Researcher: The target is pyridoxamine 5'-phosphate oxidase from Nitrososphaeria: MNVENFPFENASYINLETYRKNKQGVRTPVWFVSKNDNIYVVTRENTGKVKRIRNNNEVKIAKCDFRGKVKGPWITARAHIIEQESKEILELRNKKYGFKAKLANLFTLTKGNYVVIAIQI

The starting nanobody, numbered sequentially along the chain, is: QVQLQESGGGLVQPGGSLRLSCAASGRTSSRTVMGWFRQAPGKGREFVASIPVSRPRTDYTDSVKGRFTISRDNAKNTMYLQMNNLKPEDTATYYCARFDFGPGDDPLLYSEHWGQGTQVTVSS

In silico complex, binder last:
Amino acid sequence: MNVENFPFENASYINLETYRKNKQGVRTPVWFVSKNDNIYVVTRENTGKVKRIRNNNEVKIAKCDFRGKVKGPWITARAHIIEQESKEILELRNKKYGFKAKLANLFTLTKGNYVVIAIQI
Amino acid sequence: QVQLQESGGGLVQPGGSLRLSCAASGRTSSRTVMGWFRQAPGKGREFVASIPVSRPRTDYTDSVKGRFTISRDNAKNTMYLQMNNLKPEDTATYYCARFDFGPGDDPLLYSEHWGQGTQVTVSS
């Protein structure tokens, strides 16, 4: 389905709500890239958001500022974990965030493998 | 407000040493990282070294490992780059930078501040 405007165009951050087993939502502001109207988030495997998505793949996303203050409507979506590194997604992330992506890699490379969360709206 | 001021650049012969300083203002947090970057003529700005404010985990680009040492004096809010065994390819404008990260187990980089730069020229 085509949307009139992809709602995350020109956004720097989304708030990603994932759910605990008791269905309580946990909101995490994240960087993201878009490809073919899908959202991709590069993160470490050993984070709470990855564990939650593996148990329950329903998520909600909304535009936000860097602290997670929501700036648009929440959209319900489905997420899954891509276990293998995707060079294309990493290149899109580097292009979008430039030098910040290189610096974030320096901080996030100390523990655990990277995974990609693919979010289908 | 965060301000950064580099000093210590100059002209030096190959094999020589320089020590760069970056005086910083503004309150830091346990999620602040400082670093050095450089830009040679005709090239993009490249990472040199980084040091977190609250942890001793430094990092370096491969071409300077073993020759450059980053350090920080928390009381003076000043970062240093000791550059030894300098080579002509180290010639560049050197910038200090500060980065602040948000909370969580995969925190976002939400702000960056840069100094004006100091020139390092390695020439015989």

Modeller: All structures and binding effects here are model predictions, and experiments might show something different.

Researcher: The first trial is Y110K, in CDR3. Does it cost us any predicted binding?

Modeller: No, predicted binding gains greatly, and this becomes the parent sequence. Like the tyrosine, Lys110 rests against target Phe66, though it brings a positive charge near target Arg67, so local contacts don't explain the gain. Elsewhere, binder Asp105 gains hydrogen bonds to target Leu109 and Thr110, while binder Asp106 loses its bonds to target Thr43 and Lys49.

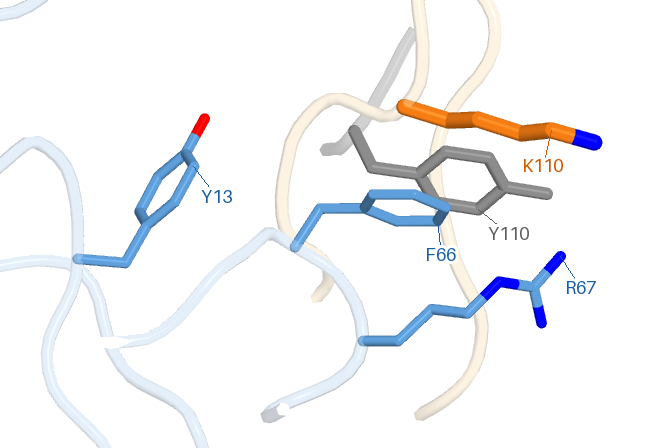
Y110K near target Tyr13, Phe66 and Arg67, with the old side chain gray, the new one orange and target residues blue. Throughout, dashed lines are the polar contacts of just the one model drawn; the description keeps to bonds found in a majority of the models.

Researcher: Claim: with R55S and R57Y in CDR2, predicted binding about equals the parent sequence's. True or false?

Modeller: False; it is predicted to bind worse, so we keep the parent sequence. Arg55 grazes target Leu106 and Phe107, whereas the shorter serine makes no lasting contact. Neither residue at 57 engages the target steadily, so the contacts explain little.

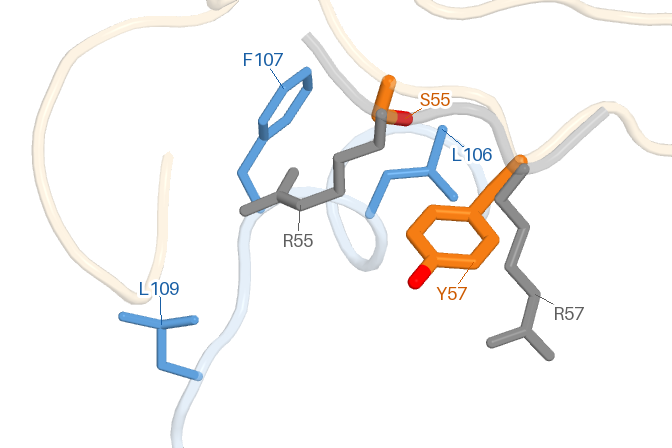
R55S and R57Y with target Leu106, Phe107 and Leu109.

Researcher: Is predicted binding preserved with R31W in CDR1 plus D105T and P107T in CDR3?

Modeller: No, it's reduced in the prediction, and we drop them. Trp31 keeps the arginine's contact with target Phe107. Thr105 forfeits the aspartate's hydrogen bonds to the target loop at Thr108 to Thr110. Thr107 bonds to target Arg93 but loses the proline's backbone bond to target Trp31. Those losses may outweigh the new bond.

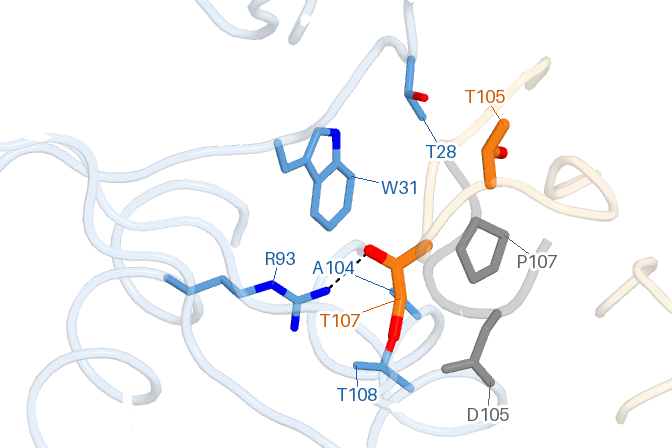
P107T and D105T, with the old binder laid onto the new pose, near target Trp31, Arg93, Ala104 and Thr108.

Researcher: Tell me what L109F with K110D, both in CDR3, does to predicted affinity.

Modeller: It lowers predicted affinity sharply, so neither is kept. Binder Phe109 still touches target Lys100 but lacks the leucine's backbone hydrogen bond to Tyr13. Asp110 forms a salt bridge with target Arg67, yet binder Asp105 and Pro107 lose hydrogen bonds. An attractive charge pair apparently cannot make up for a disturbed loop.

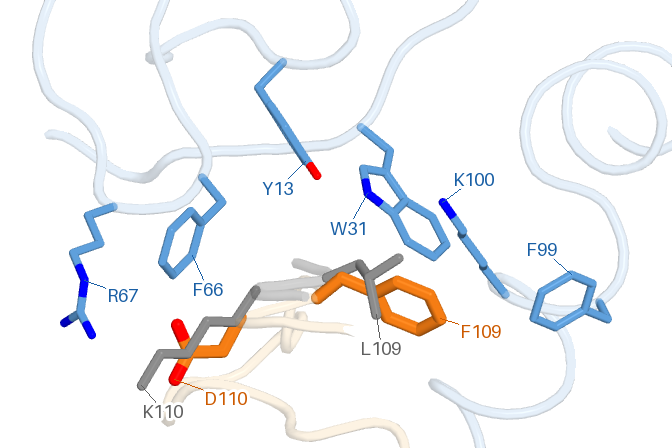
L109F and K110D near target Tyr13, Phe66, Arg67 and Lys100.

Researcher: Would one anticipate weaker binding than the parent sequence's from the CDR3 mutations D105A and L109H?

Modeller: Yes, weaker binding is anticipated, and the parent sequence stays. Alanine has no carboxylate to accept hydrogen bonds, and position 105 loses its grip on the target's Thr108 loop. Binder His109 meets target Arg67 instead of Tyr13 and Lys100. Either change could be responsible.

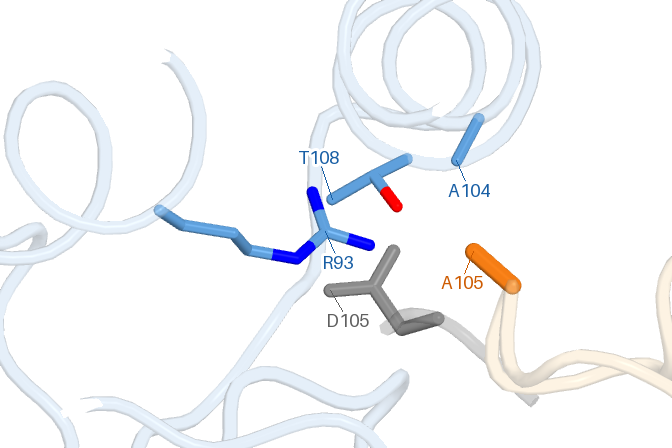
D105A, with the old binder laid onto the new pose, near target Arg93, Ala104 and Thr108.

Researcher: Do F101I and K110Y, in CDR3, reduce the binder's predicted hold on the target?

Modeller: Yes, the predicted hold is greatly reduced, and both are discarded. Binder Phe101 fills a hydrophobic patch of target Trp31, Leu103, Ala104 and Phe107, which a smaller isoleucine might fill poorly. However, K110Y also undoes the earlier gain, and the variant cannot be placed reliably enough to read its contacts.

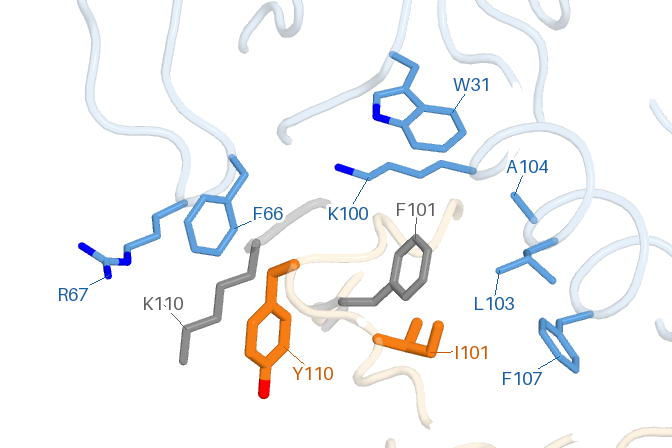
F101I and K110Y near target Trp31, Phe66, Leu103 and Phe107.

Researcher: Does L108E alone, in CDR3, cost any predicted binding?

Modeller: Yes, much predicted binding is lost, so leucine stays. Binder Leu108 nestles among target Tyr13, Pro29, Val30, Trp31 and Phe66, and glutamate retains only Val30 and Trp31. This largely nonpolar pocket probably offers a carboxylate little in exchange for the water it sheds.

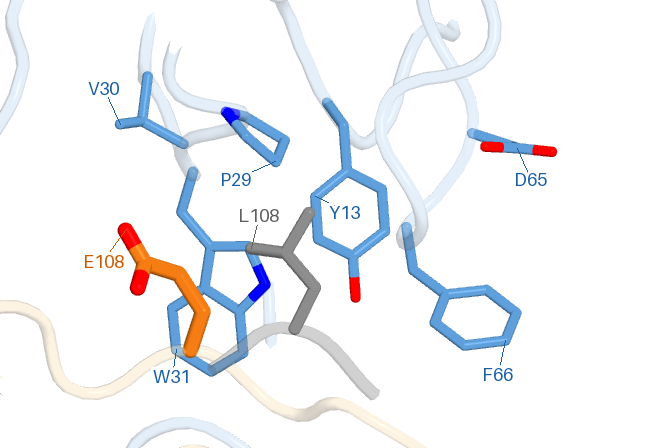
L108E among target Tyr13, Pro29, Val30, Trp31 and Phe66.

Researcher: Claim: R31K in CDR1, S50D in CDR2 and D106E in CDR3 leave predicted binding about equal. True or false?

Modeller: False; the variant is predicted to bind better and becomes the parent sequence. Lys31 preserves the contact with target Phe107, and Asp50 sits more fully against target Leu103 than serine does. Asp106 only skims the target, whereas the longer Glu106 hydrogen-bonds to Thr43 and the Arg44 backbone and pairs with Lys49. That reach looks useful, though this trial cannot apportion credit.

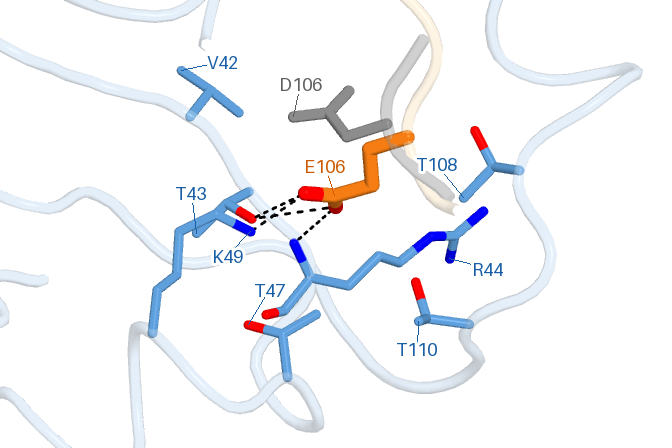
D106E near target Thr43, Arg44 and Lys49.

Researcher: Is predicted binding preserved with L108N and L109M in CDR3?

Modeller: No, predicted binding falls, and we leave them behind. Polar Asn108 finds no stable contact in the leucine's pocket. Binder Met109 still lies against target Lys100, but the backbone bond to Tyr13 disappears. Vacating the pocket is a plausible cause, though it isn't isolated here.

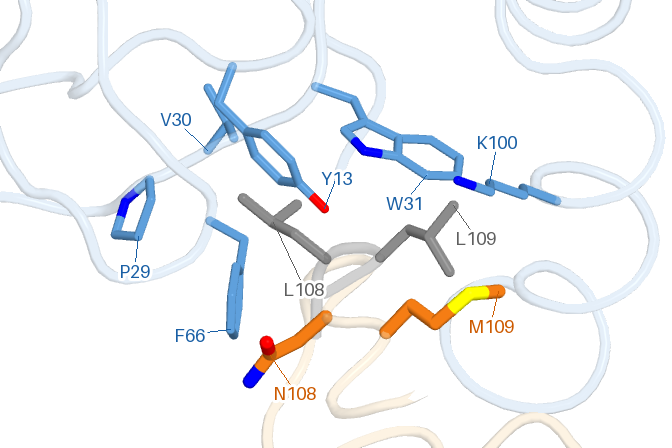
L108N and L109M near target Tyr13, Trp31, Phe66 and Lys100.

Researcher: Tell me what the CDR3 pair D105E and K110D does to predicted affinity.

Modeller: Predicted affinity drops steeply, so the parent sequence stands. In it, Asp105 fits against target Leu109 and Thr110, and Lys110 against Phe66. The mutations lengthen one side chain and reverse the other's charge, but the variant has no dependable placement to show which matters.

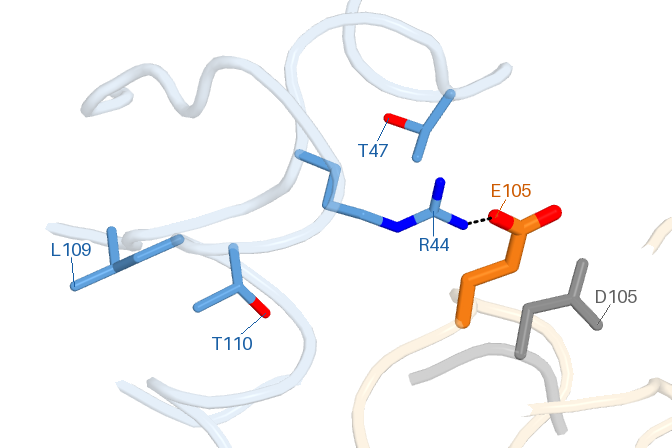
D105E near target Arg44, Thr47, Leu109 and Thr110.

Researcher: Would one anticipate weaker binding from K31R in CDR1 with G102T in CDR3?

Modeller: No; one would anticipate better binding, and this is the new parent sequence. The restored Arg31 touches target Phe107, as lysine does. Thr102 supplies a side chain to lean on target Phe66, which glycine hardly reaches. Binder Asp105 also regains hydrogen bonds along target Thr108 to Thr110. The pair may settle the loop, though neither is tested alone.

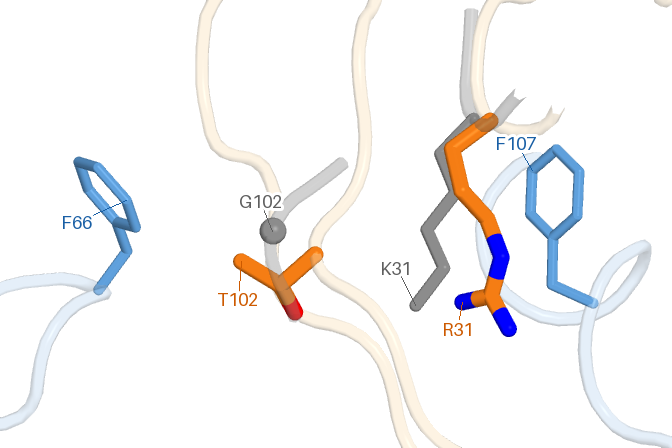
K31R and G102T with target Phe66 and Phe107.

Researcher: Does E106D by itself, in CDR3, reduce the predicted hold?

Modeller: Yes, the predicted hold weakens, so glutamate stays. Aspartate still bonds to target Thr43 and Lys49 but misses the Arg44 backbone, and neighbouring binder residues Asp105 and Pro107 lose backbone bonds. With charge unchanged, the extra methylene seems to let glutamate reach its partners without pulling the loop out of place.

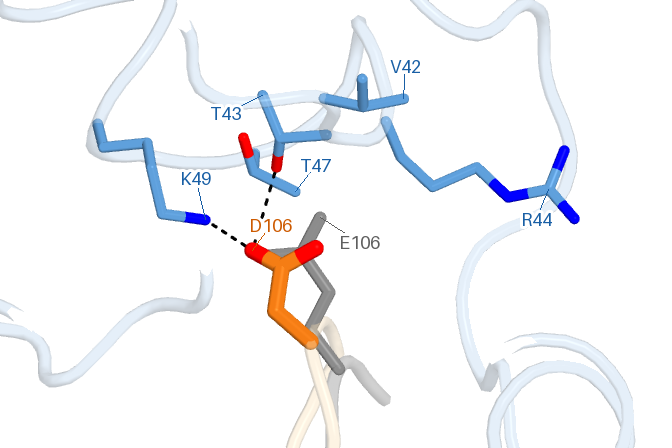
E106D near target Thr43, Arg44 and Lys49.

Researcher: Does R57Y in CDR2 together with E106D cost predicted binding?

Modeller: Yes, predicted binding is lost, and neither is adopted. Arg57 now lies against target Leu106, a contact tyrosine doesn't maintain. Asp106 again misses the target's Arg44 backbone. Since E106D is unfavorable alone, the tyrosine's share is unclear.

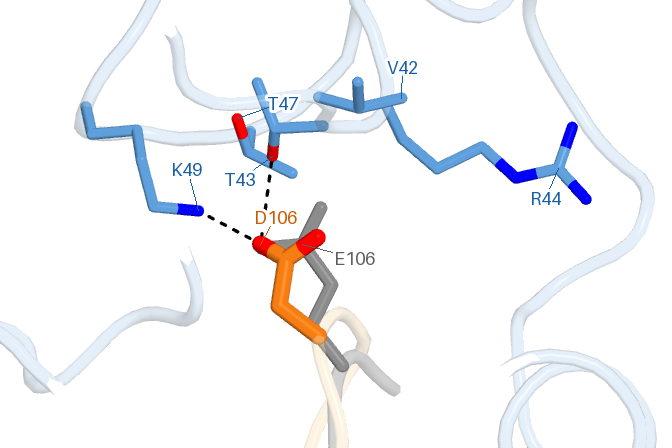
E106D, from the variant also carrying R57Y, near target Thr43, Arg44 and Lys49.

Researcher: Claim: the variant with D105E and L108F in CDR3 matches the parent sequence in predicted binding. True or false?

Modeller: False; it is predicted to bind far worse and is set aside. Glu105 merely brushes the target loop to which aspartate hydrogen-bonds. Phe108 keeps target Tyr13, Pro29 and Trp31 but loses Val30 and Phe66. Both mutations preserve chemical character while adding size, which suggests tight fits.

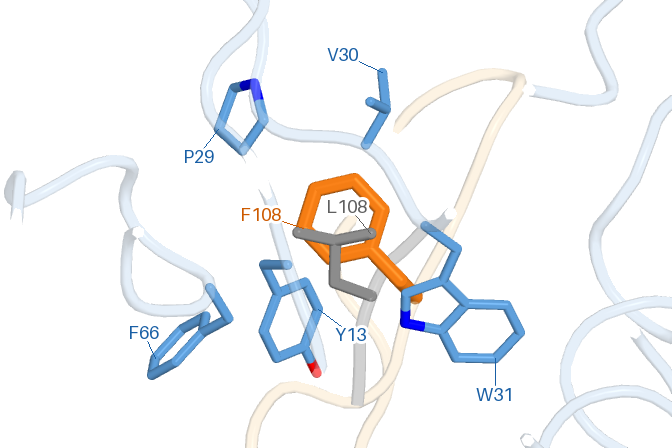
L108F among target Tyr13, Pro29, Val30, Trp31 and Phe66.

Researcher: Is predicted binding preserved with L108W alone, in CDR3?

Modeller: No, predicted binding is much reduced, and we retain leucine. Tryptophan just grazes target Pro29, giving up the rest of the pocket, while binder Thr102 and Asp105 lose contacts too. The indole is probably too bulky, so hydrophobicity alone doesn't suffice.

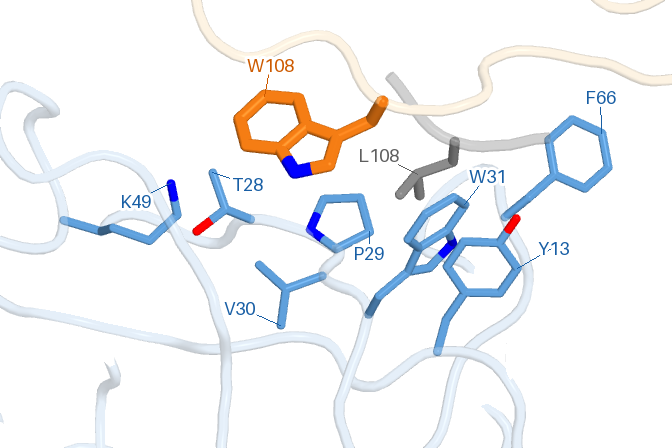
L108W near target Tyr13, Pro29, Val30, Trp31 and Phe66.

Researcher: Tell me what R55S in CDR2, with L108A and K110Y in CDR3, does to predicted affinity.

Modeller: They lower predicted affinity greatly, and none is carried forward. Ser55 loses the hydrogen bond that arginine now makes to the target's Leu106 backbone. Ala108 reaches only Tyr13 in the pocket. Tyr110 still meets target Phe66 but reverses a favorable mutation. All three could contribute.

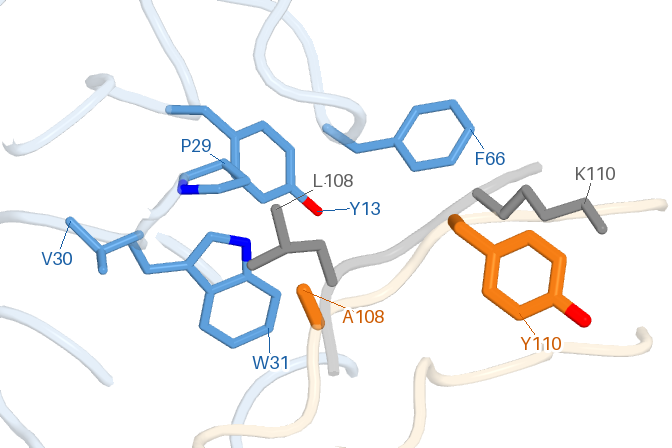
L108A and K110Y near target Tyr13, Pro29, Trp31 and Phe66.

Researcher: Would one anticipate weaker binding from P107G and L108A in CDR3?

Modeller: Yes, far weaker binding is anticipated, so the parent sequence is unchanged. Pro107 sits against target Ala104 and Phe107 and makes a backbone bond to Trp31; glycine loses that bond and scarcely touches the surface. Ala108 retains only target Trp31. A floppier loop and an underfilled pocket are likely reasons.

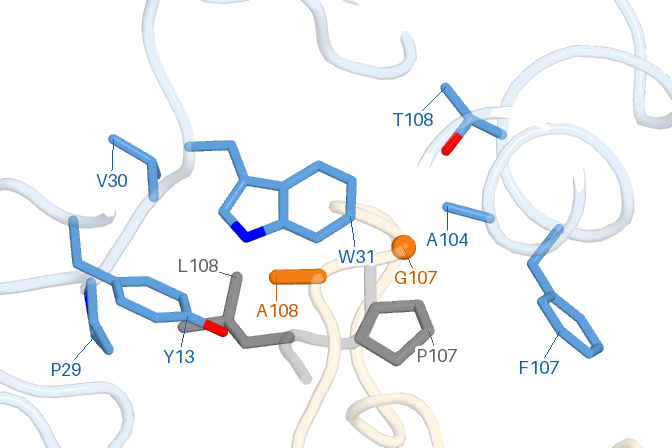
P107G and L108A near target Tyr13, Trp31, Ala104 and Phe107.

Researcher: Which design is best overall?

Modeller: The one carrying S50D, G102T, D106E and Y110K. It is predicted to bind far better than the start, with moderate confidence in its interface.

Its sequence is: QVQLQESGGGLVQPGGSLRLSCAASGRTSSRTVMGWFRQAPGKGREFVADIPVSRPRTDYTDSVKGRFTISRDNAKNTMYLQMNNLKPEDTATYYCARFDFTPGDEPLLKSEHWGQGTQVTVSS

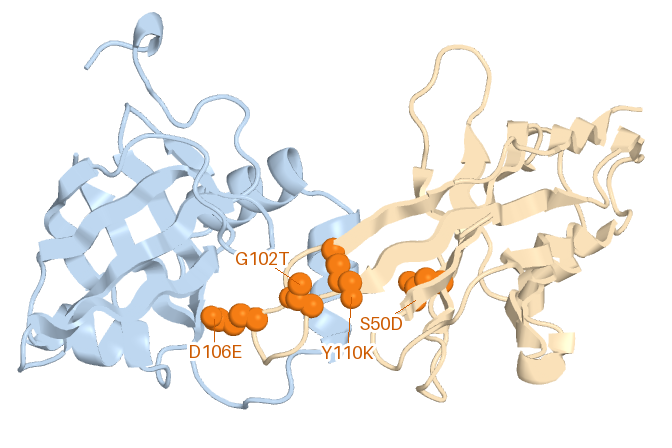
The final complex, with the target pale blue, the binder pale orange and side chains that differ from the start as orange spheres.

Researcher: What does this target want from a binder?

Modeller: The predictions favor a closely fitted CDR3. Binder position 108 wants leucine in the pocket around target Trp31, with Pro107 and Leu109 making backbone bonds on either side. Position 106 prefers glutamate to aspartate for reaching target Thr43, Arg44 and Lys49. Asp105 appears suited to the target's Thr108 loop, though it is only ever changed alongside other residues. Lysine is favored over tyrosine at 110, for unclear reasons, and Thr102 joins it against target Phe66.

Around that core, the binder's Val33, Phe37, Phe99, Phe101 and Trp114 cover the hydrophobic face of the target helix from Phe99 to Phe107. Binder Asp50 and Asp59 pair with target Lys102, and Glu112 with target Lys100, while arginines at 31, 55 and 57 meet the helix's end. Most of these supporting positions are never varied alone.

The predictions argue against charged or oversized residues at 108 and against shortening Glu106. With less certainty, they also disfavor small or polar residues at 108, replacing Asp105, Pro107 or Leu109, and putting aspartate at 110 merely to gain a salt bridge.